The target is a PqqD family protein from unclassified Candidatus Rokubacteria.

Target sequence: MILSKSPATAWRVIEGEAVILSLDTKVFRGLNAVGSRVWELIDGRRSVDEIVTEIVGEFEVAPEVATRDVGTFVAELLEKRLVTAAPP

Starting binder sequence: QSYRKKGGEVMFVVSDKMIERLSLLVNGEFDEEGLDEYEKDGLRFFLRVYRKDPDFWREVVRLLKEEQ

Backbone model:
């Protein structure tokens, strides 16, 4: 599954922190550094596993921990409809 | 970089009241009257975000108002 940002979001990354407004729910969120980097990597070209690979390469984190944490976070983004998934 | 588990923090909900305050803000008027502390924090956060890309966020606020 390849992940894309929902077209129903308005967002910017400011000083390494993502700010996301859902136009559907009208909830305005800020993400921390890791979450912001995951958000940036969700660009219609990557699976969750490819995102995990990038996070492990950029942060001091065990691959097993990153797999669990990124997987949980992406599931939350999908559930909140901030992200969509499509077959490659 | 040092790793911290992701966090997704709700800064504020864009209620009709907040849409009006965001509209005032992008038109040059910062008004916190009648807001609770969470709403004030959200408006102040938006101000910092807005200053980094005013044209983009002004358009976003315009779209929010049109959906009312």
């Amino acid at each position: 599954m390849i992940l894309s940002k929902s077209p129903a979001t308005a967002w910017r990354v400011i000083e390494g922190e993502a700010v996301i407004l859902s136009l559907d729910t009208k909830v305005f969120r800020g993400l921390n550094a890791v979450g912001s980097r995951v958000w940036e990597l969700i660009d219609g070209r990557r699976s969750v596993d490819e995102i995990v690979t990038e996070i492990v390469g950029e942060f001091e984190v065990a691959p097993e921990v990153a797999t669990r944490d990124v997987g949980t976070f992406v599931a939350e983004l999908l559930e909140k409809r901030l992200v969509t998934a499509a077959p490659p | 970089q040092s790793y911290r588990k992701k966090g997704g923090e709700v800064m504020f909900v864009v209620s009709d009241k907040m849409i009006e305050r965001l509209s005032l803000l992008v038109n040059g008027e910062f008004d916190e009257e009648g807001l609770d502390e969470y709403e004030k924090d959200g408006l102040r956060f938006f101000l910092r975000v807005y200053r980094k890309d005013p044209d983009f966020w002004r358009e976003v606020v315009r779209l929010l108002k049109e959906e009312q």

All structures and outcomes here are computed predictions, and none has been tested experimentally.

The first variant changes the binder's Q to H at position 1 and K to N at position 5, and is predicted to leave binding about the same. In this loop, H1 keeps a backbone hydrogen bond to target E60 but loses target E58 and F59. Position 5 trades a hydrogen bond to target N32 for one to target D69. The starting design stays in place.

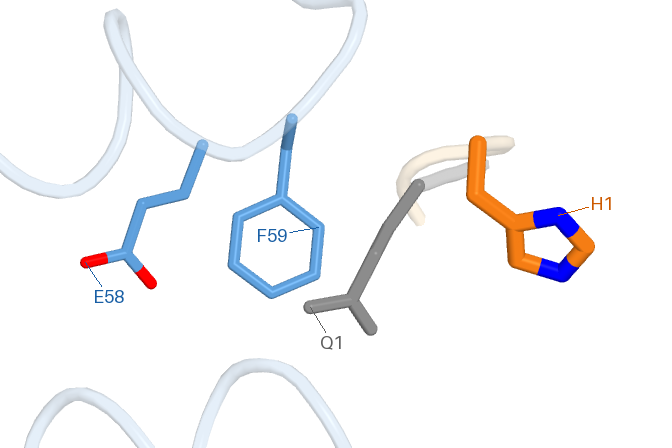
Q to H at position 1 near target E58 and F59, with the old side chain gray, the new one orange and target residues blue. In every panel, a dashed line is a polar contact in that particular model; the text goes by what most predictions agree on, which may be fewer bonds.

Replacing F with V at position 45 and V with I at position 60 is predicted to weaken binding greatly. In the binder's second helix, F45 rests against target V19 and F28, whereas the smaller valine reaches only F28. Position 60 touches target A10 either way. Lost hydrophobic coverage at 45 is the likelier cause, though neither replacement is tested alone.

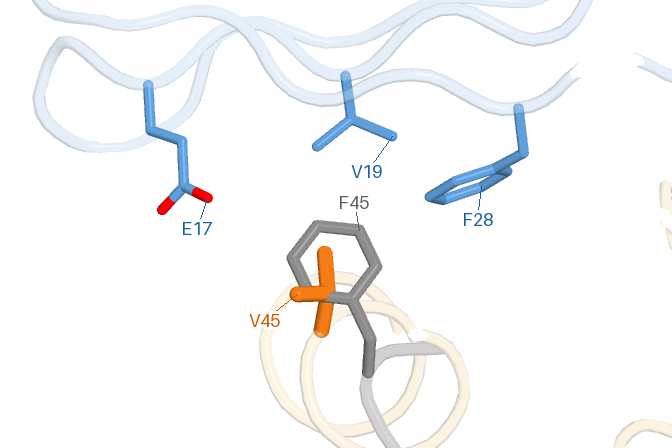
F to V at position 45, with target E17, V19 and F28.

Together, E to D at position 9 and M to E at position 11 are predicted to strengthen binding. On the binder's strand, M11 lies against target R29, and E11 adds a salt bridge to that positive side chain. Position 9 exchanges a backbone hydrogen bond with target G30 for contact with target L31 and a hydrogen bond to the backbone of target N32. Either change could help, and both are carried forward.

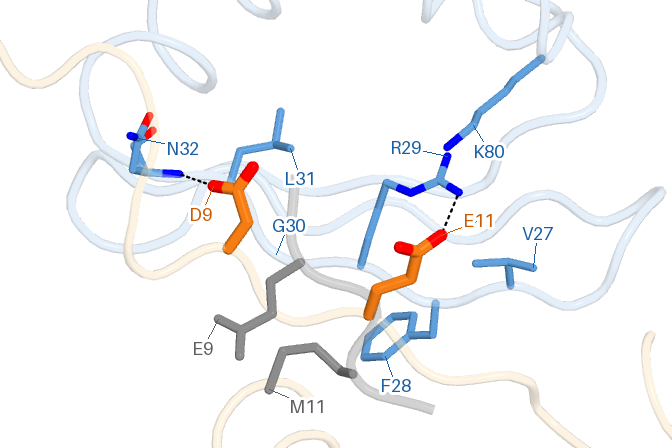
E to D at position 9 and M to E at position 11, with target R29, G30, L31 and N32.

A variant with Y to F at position 3 and F to L at position 12 is predicted to weaken binding. Lacking the hydroxyl, F3 loses the hydrogen bond to target D69 and shifts from target F59 and V61 toward V70 and F73, while binder Q1 lets go of the target. L12 keeps its backbone bond to target F28 but loses the side-chain contact. Their effects cannot be separated here.

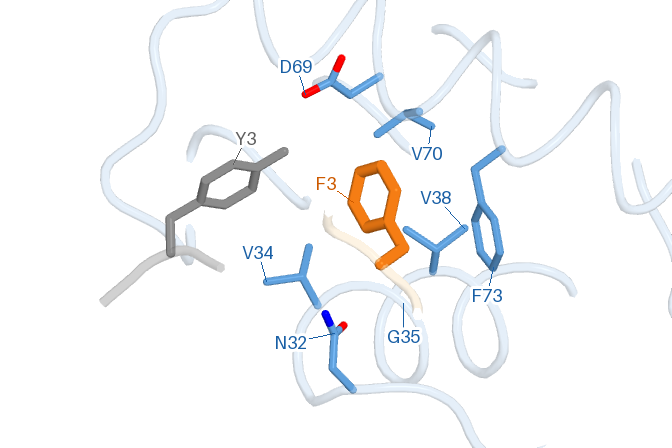
Y to F at position 3, with the old binder overlaid on the new pose near target V34, D69, V70 and F73.

On its own, W to M at position 57 is predicted to strengthen binding. W57, in the binder's third helix, contacts target W11, R12, V19 and F28, while M57 has no lasting partner. Elsewhere, binder E11 gains a salt bridge to target K80, and binder K52 and D53 settle against target E15 and I14. Removing the bulky ring may let the binder seat better overall. M57 joins the best design so far.

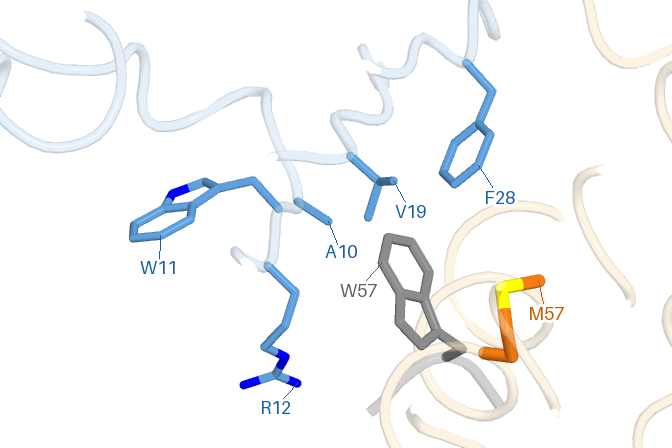
W to M at position 57, with target W11, R12, V19 and F28.

Combining G to S at position 7 with K to L at position 52 is predicted to weaken binding. The backbone of binder G7 hydrogen bonds to target N32, which S7 only grazes. L52 still meets target I14 but, being uncharged, cannot keep the salt bridge to target E15. Either lost polar contact could be responsible.

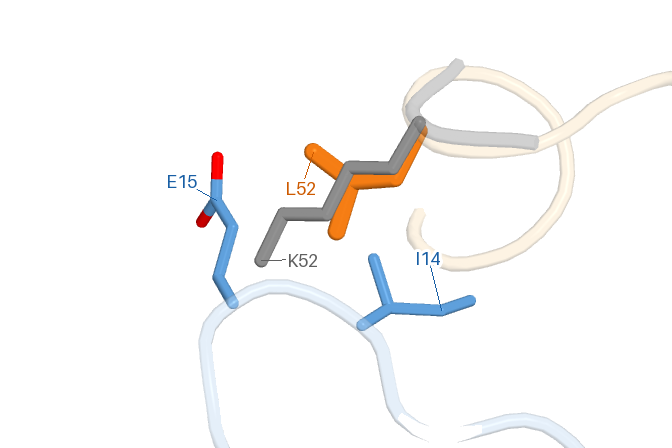
K to L at position 52, with target I14 and E15.

Predicted binding is essentially unchanged by R to K at position 4. The loop arginine only brushes target N32 and V34, while lysine keeps the charge and makes a backbone hydrogen bond to N32. The replacement is not kept.

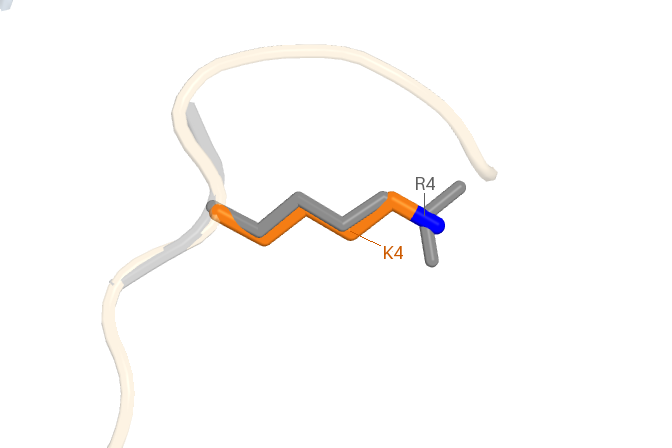
R to K at position 4, with no target residue near enough to draw.

Pairing Y to F at position 3 with D to E at position 9 is predicted to weaken binding. F3 again moves toward target V70 and F73, and binder Q1 again detaches. The longer E9 loses the contacts that D9 makes with target L31 and N32. Two setbacks now share F3, which casts suspicion on it, but each includes another replacement.

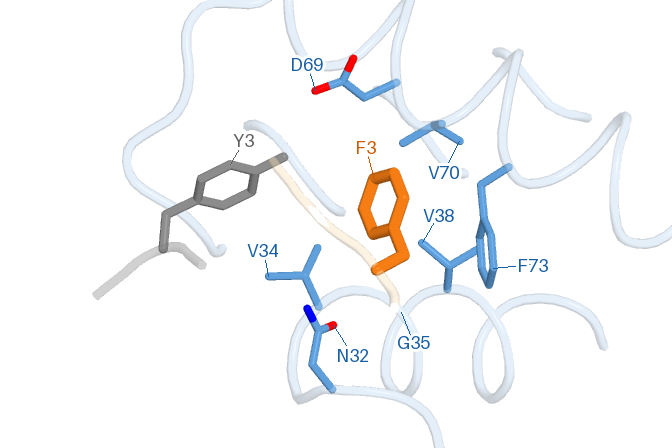
Y to F at position 3, with the old binder overlaid on the new pose near target N32, D69, V70 and F73.

With R to K at position 4 and V to P at position 60, binding is predicted to weaken sharply. K4 makes the same bond to target N32 as when it is harmless alone, which points to the proline. V60 lightly touches target L21 and F28, whereas P60 meets target A10, and nearby binder F56 loses target V19 and F28. Proline lacks a backbone amide hydrogen and probably distorts the third helix.

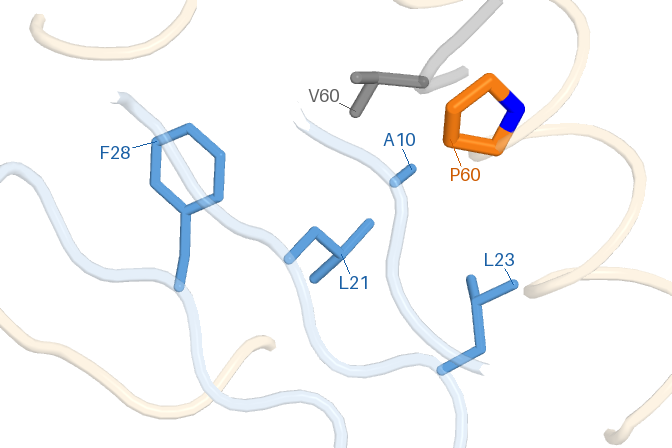
V to P at position 60, with target A10, L21, L23 and F28.

Changing F to H at position 12 is predicted to make little difference to binding. H12 gives up side-chain contact with target F28 but preserves the backbone hydrogen bond to it. At this strand position, backbone pairing seems to matter more than ring packing.

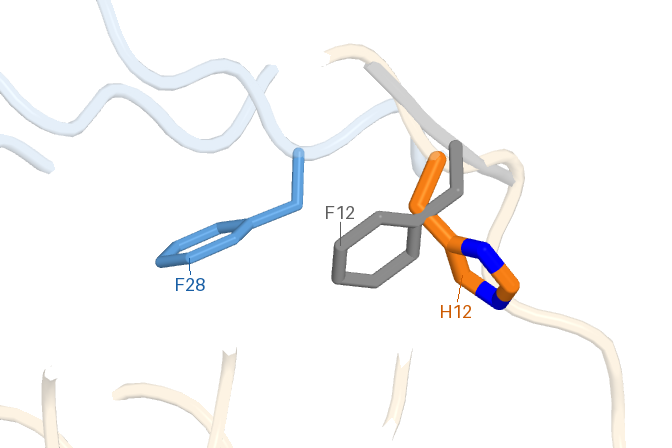
F to H at position 12, with target F28.

The replacements K to H at position 5 and G to T at position 7 are predicted to weaken binding. Both loop positions lose their backbone hydrogen bonds to target N32, and H5 only skims target D69. Both variants that replace G7 fare worse, so the loop may need glycine's flexibility, although neither isolates it.

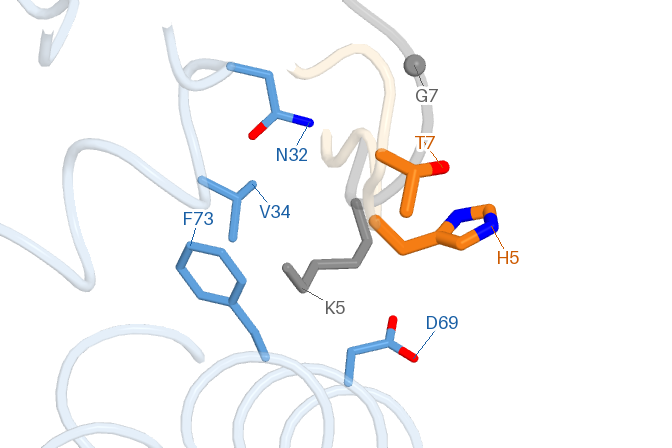
K to H at position 5 and G to T at position 7, with target N32, V34, D69 and F73.

A variant carrying K to N at position 5 and E to Y at position 11 is predicted to weaken binding greatly. Position 5 switches from target N32 to D69, a move tolerated in the first variant. Y11 lies against target V27 and R29 but forfeits the salt bridges to target R29 and K80, probably the more costly change.

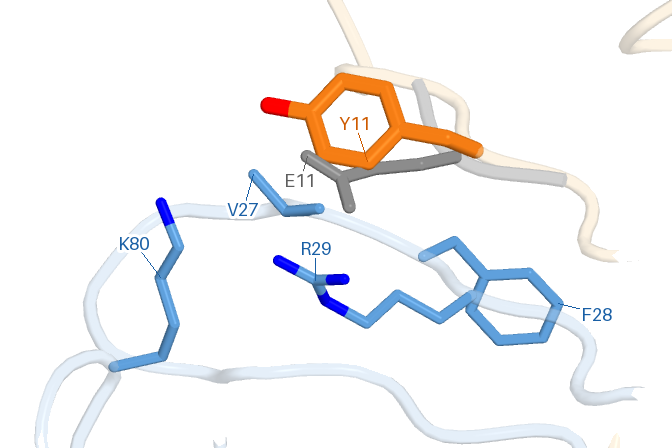
E to Y at position 11, with target V27, R29 and K80.

By itself, E to R at position 11 is predicted to weaken binding greatly. Arginine touches target V27 but puts a positive charge beside target R29 and K80, where glutamate forms salt bridges. This single replacement supports the inference that the site prefers an acidic partner.

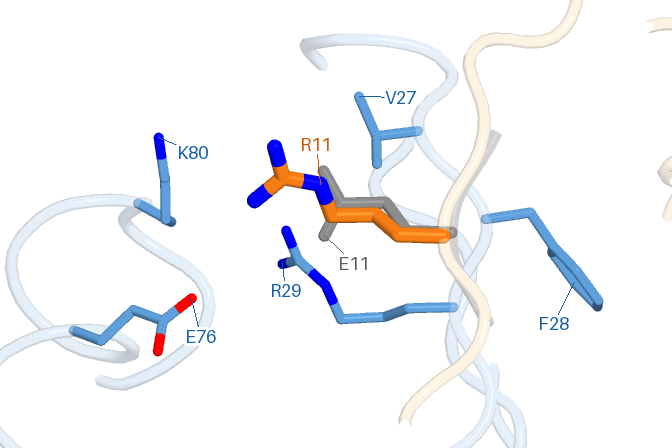
E to R at position 11, with target V27, R29, E76 and K80.

Binding is predicted to hold steady with Y to H at position 3. Histidine keeps none of tyrosine's stable contacts with target V34, F59, V61 and D69, and binder Q1 also detaches. The contacts do not explain this tolerance. It suggests that losing the D69 hydrogen bond and the Q1 contacts cannot alone account for the F3 results.

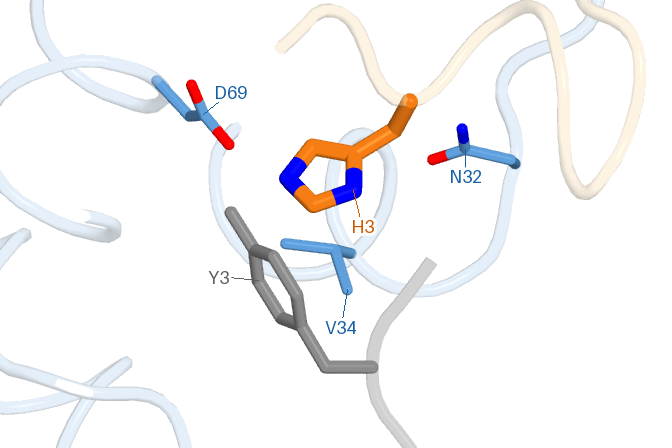
Y to H at position 3, with the old binder overlaid on the new pose near target N32, V34 and D69.

In the second helix, G to L at position 42 and F to S at position 46 are together predicted to strengthen binding. F46 sits against target F28 and G42 has no steady partner, while both new residues only graze F28. Elsewhere, binder V10 gains contact with target G30, binder F45 reaches target R29, and binder D16 forms a salt bridge to target K26. Redistributing bulk may improve the fit, and leucine favors a helix more than glycine does. Both replacements enter the best design so far.

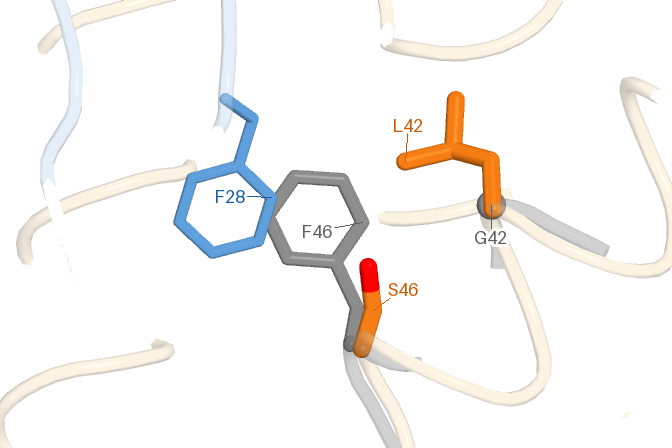
G to L at position 42 and F to S at position 46, with target F28.

Making F to W at position 45 and M to L at position 57 is predicted to leave binding much as it is. W45 covers the same target residues as F45: V19, F28, R29 and G30. M57 now touches target F28, as does L57. These hydrophobic alternatives appear to do the same job, and neither is kept.

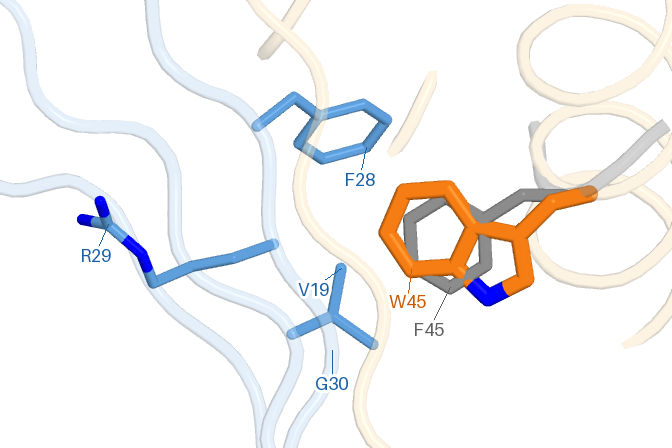
F to W at position 45, with target V19, F28, R29 and G30.

The combination of V to Y at position 49 and F to Q at position 56 is predicted to weaken binding severely. Beforehand, binder V49 contacts target V19, and binder F56 covers target A10, W11, R12 and V19. The variant cannot be placed reliably on the target, so its contacts are unknown. Crowding at 49 and lost hydrophobic surface at 56 are both plausible causes.

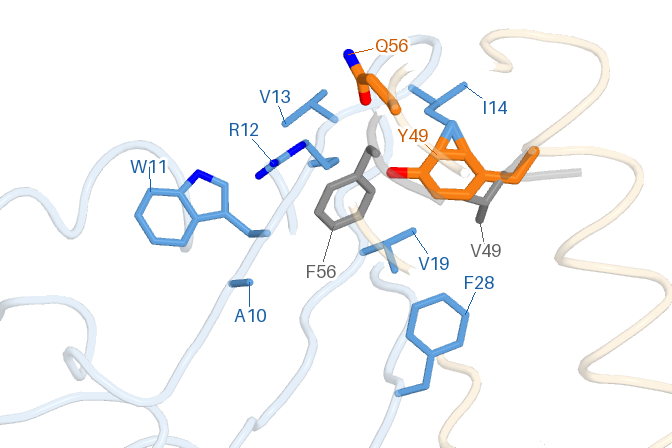
V to Y at position 49 and F to Q at position 56, with target A10, W11, R12 and V19.

No appreciable change in binding is predicted for Y to W at position 3. Tryptophan retains tyrosine's contacts, including the hydrogen bond to target D69, and also reaches target I55, A66 and V70. The wider footprint brings no evident benefit, and Y3 stays.

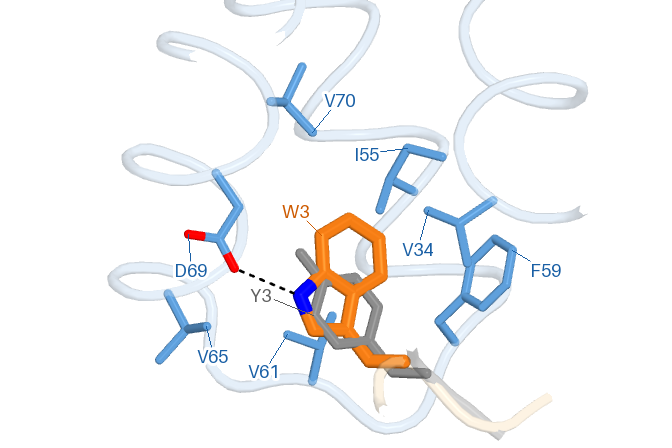
Y to W at position 3, with target V34, I55, F59, V61, D69 and V70.

Changing D to P at position 16 and D to N at position 53 is predicted to leave binding about level. P16 loses the salt bridge to target K26, and N53 loses the one to target R12 while still touching target I14. These charge pairs appear dispensable, but neither replacement is adopted.

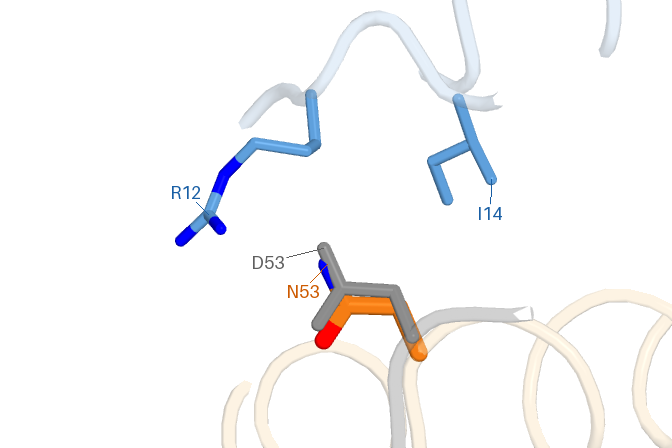
D to N at position 53, with target R12 and I14.

The best design overall carries E to D at position 9, M to E at position 11, G to L at position 42, F to S at position 46 and W to M at position 57. It has a confidently modelled interface and is predicted to bind much more strongly than the start.

Final binder sequence: QSYRKKGGDVEFVVSDKMIERLSLLVNGEFDEEGLDEYEKDLLRFSLRVYRKDPDFMREVVRLLKEEQ

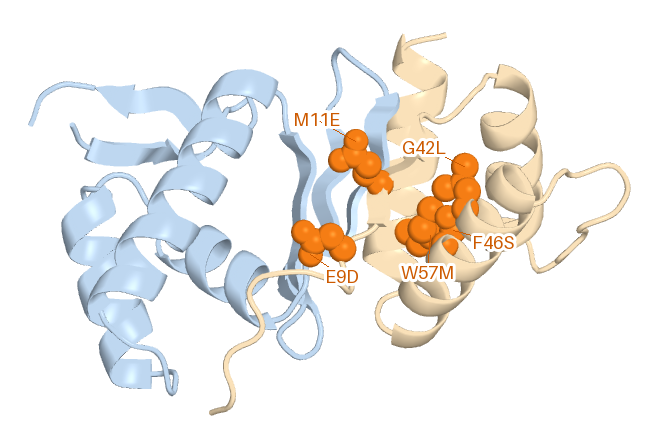
The whole final complex, with the target pale blue, the binder pale orange and side chains that differ from the start as orange spheres.

The predictions favor a binder that pairs its backbone at positions 10, 12 and 14 with target G30, F28 and K26, and presents an acidic side chain at position 11 to target R29 and K80. In the preceding loop they favor G7 and D9 beside target N32, and in the second helix K52 beside target E15, though these preferences rest on paired replacements.

The target surface around A10, V19 and F28 is best served in these models by hydrophobic binder residues: a large aromatic at 45, a compact valine at 49 and phenylalanine at 56. More bulk is not always favored, since methionine outperforms tryptophan at 57, and L42 with S46 outperforms G42 with F46. Binder position 3 accepts Y, H or W, and position 12 accepts F or H. The predictions argue most clearly against a positive charge at 11 and proline at 60, and more tentatively against phenylalanine at 3, replacing G7, shrinking F45, or combining a bulky residue at 49 with a polar one at 56.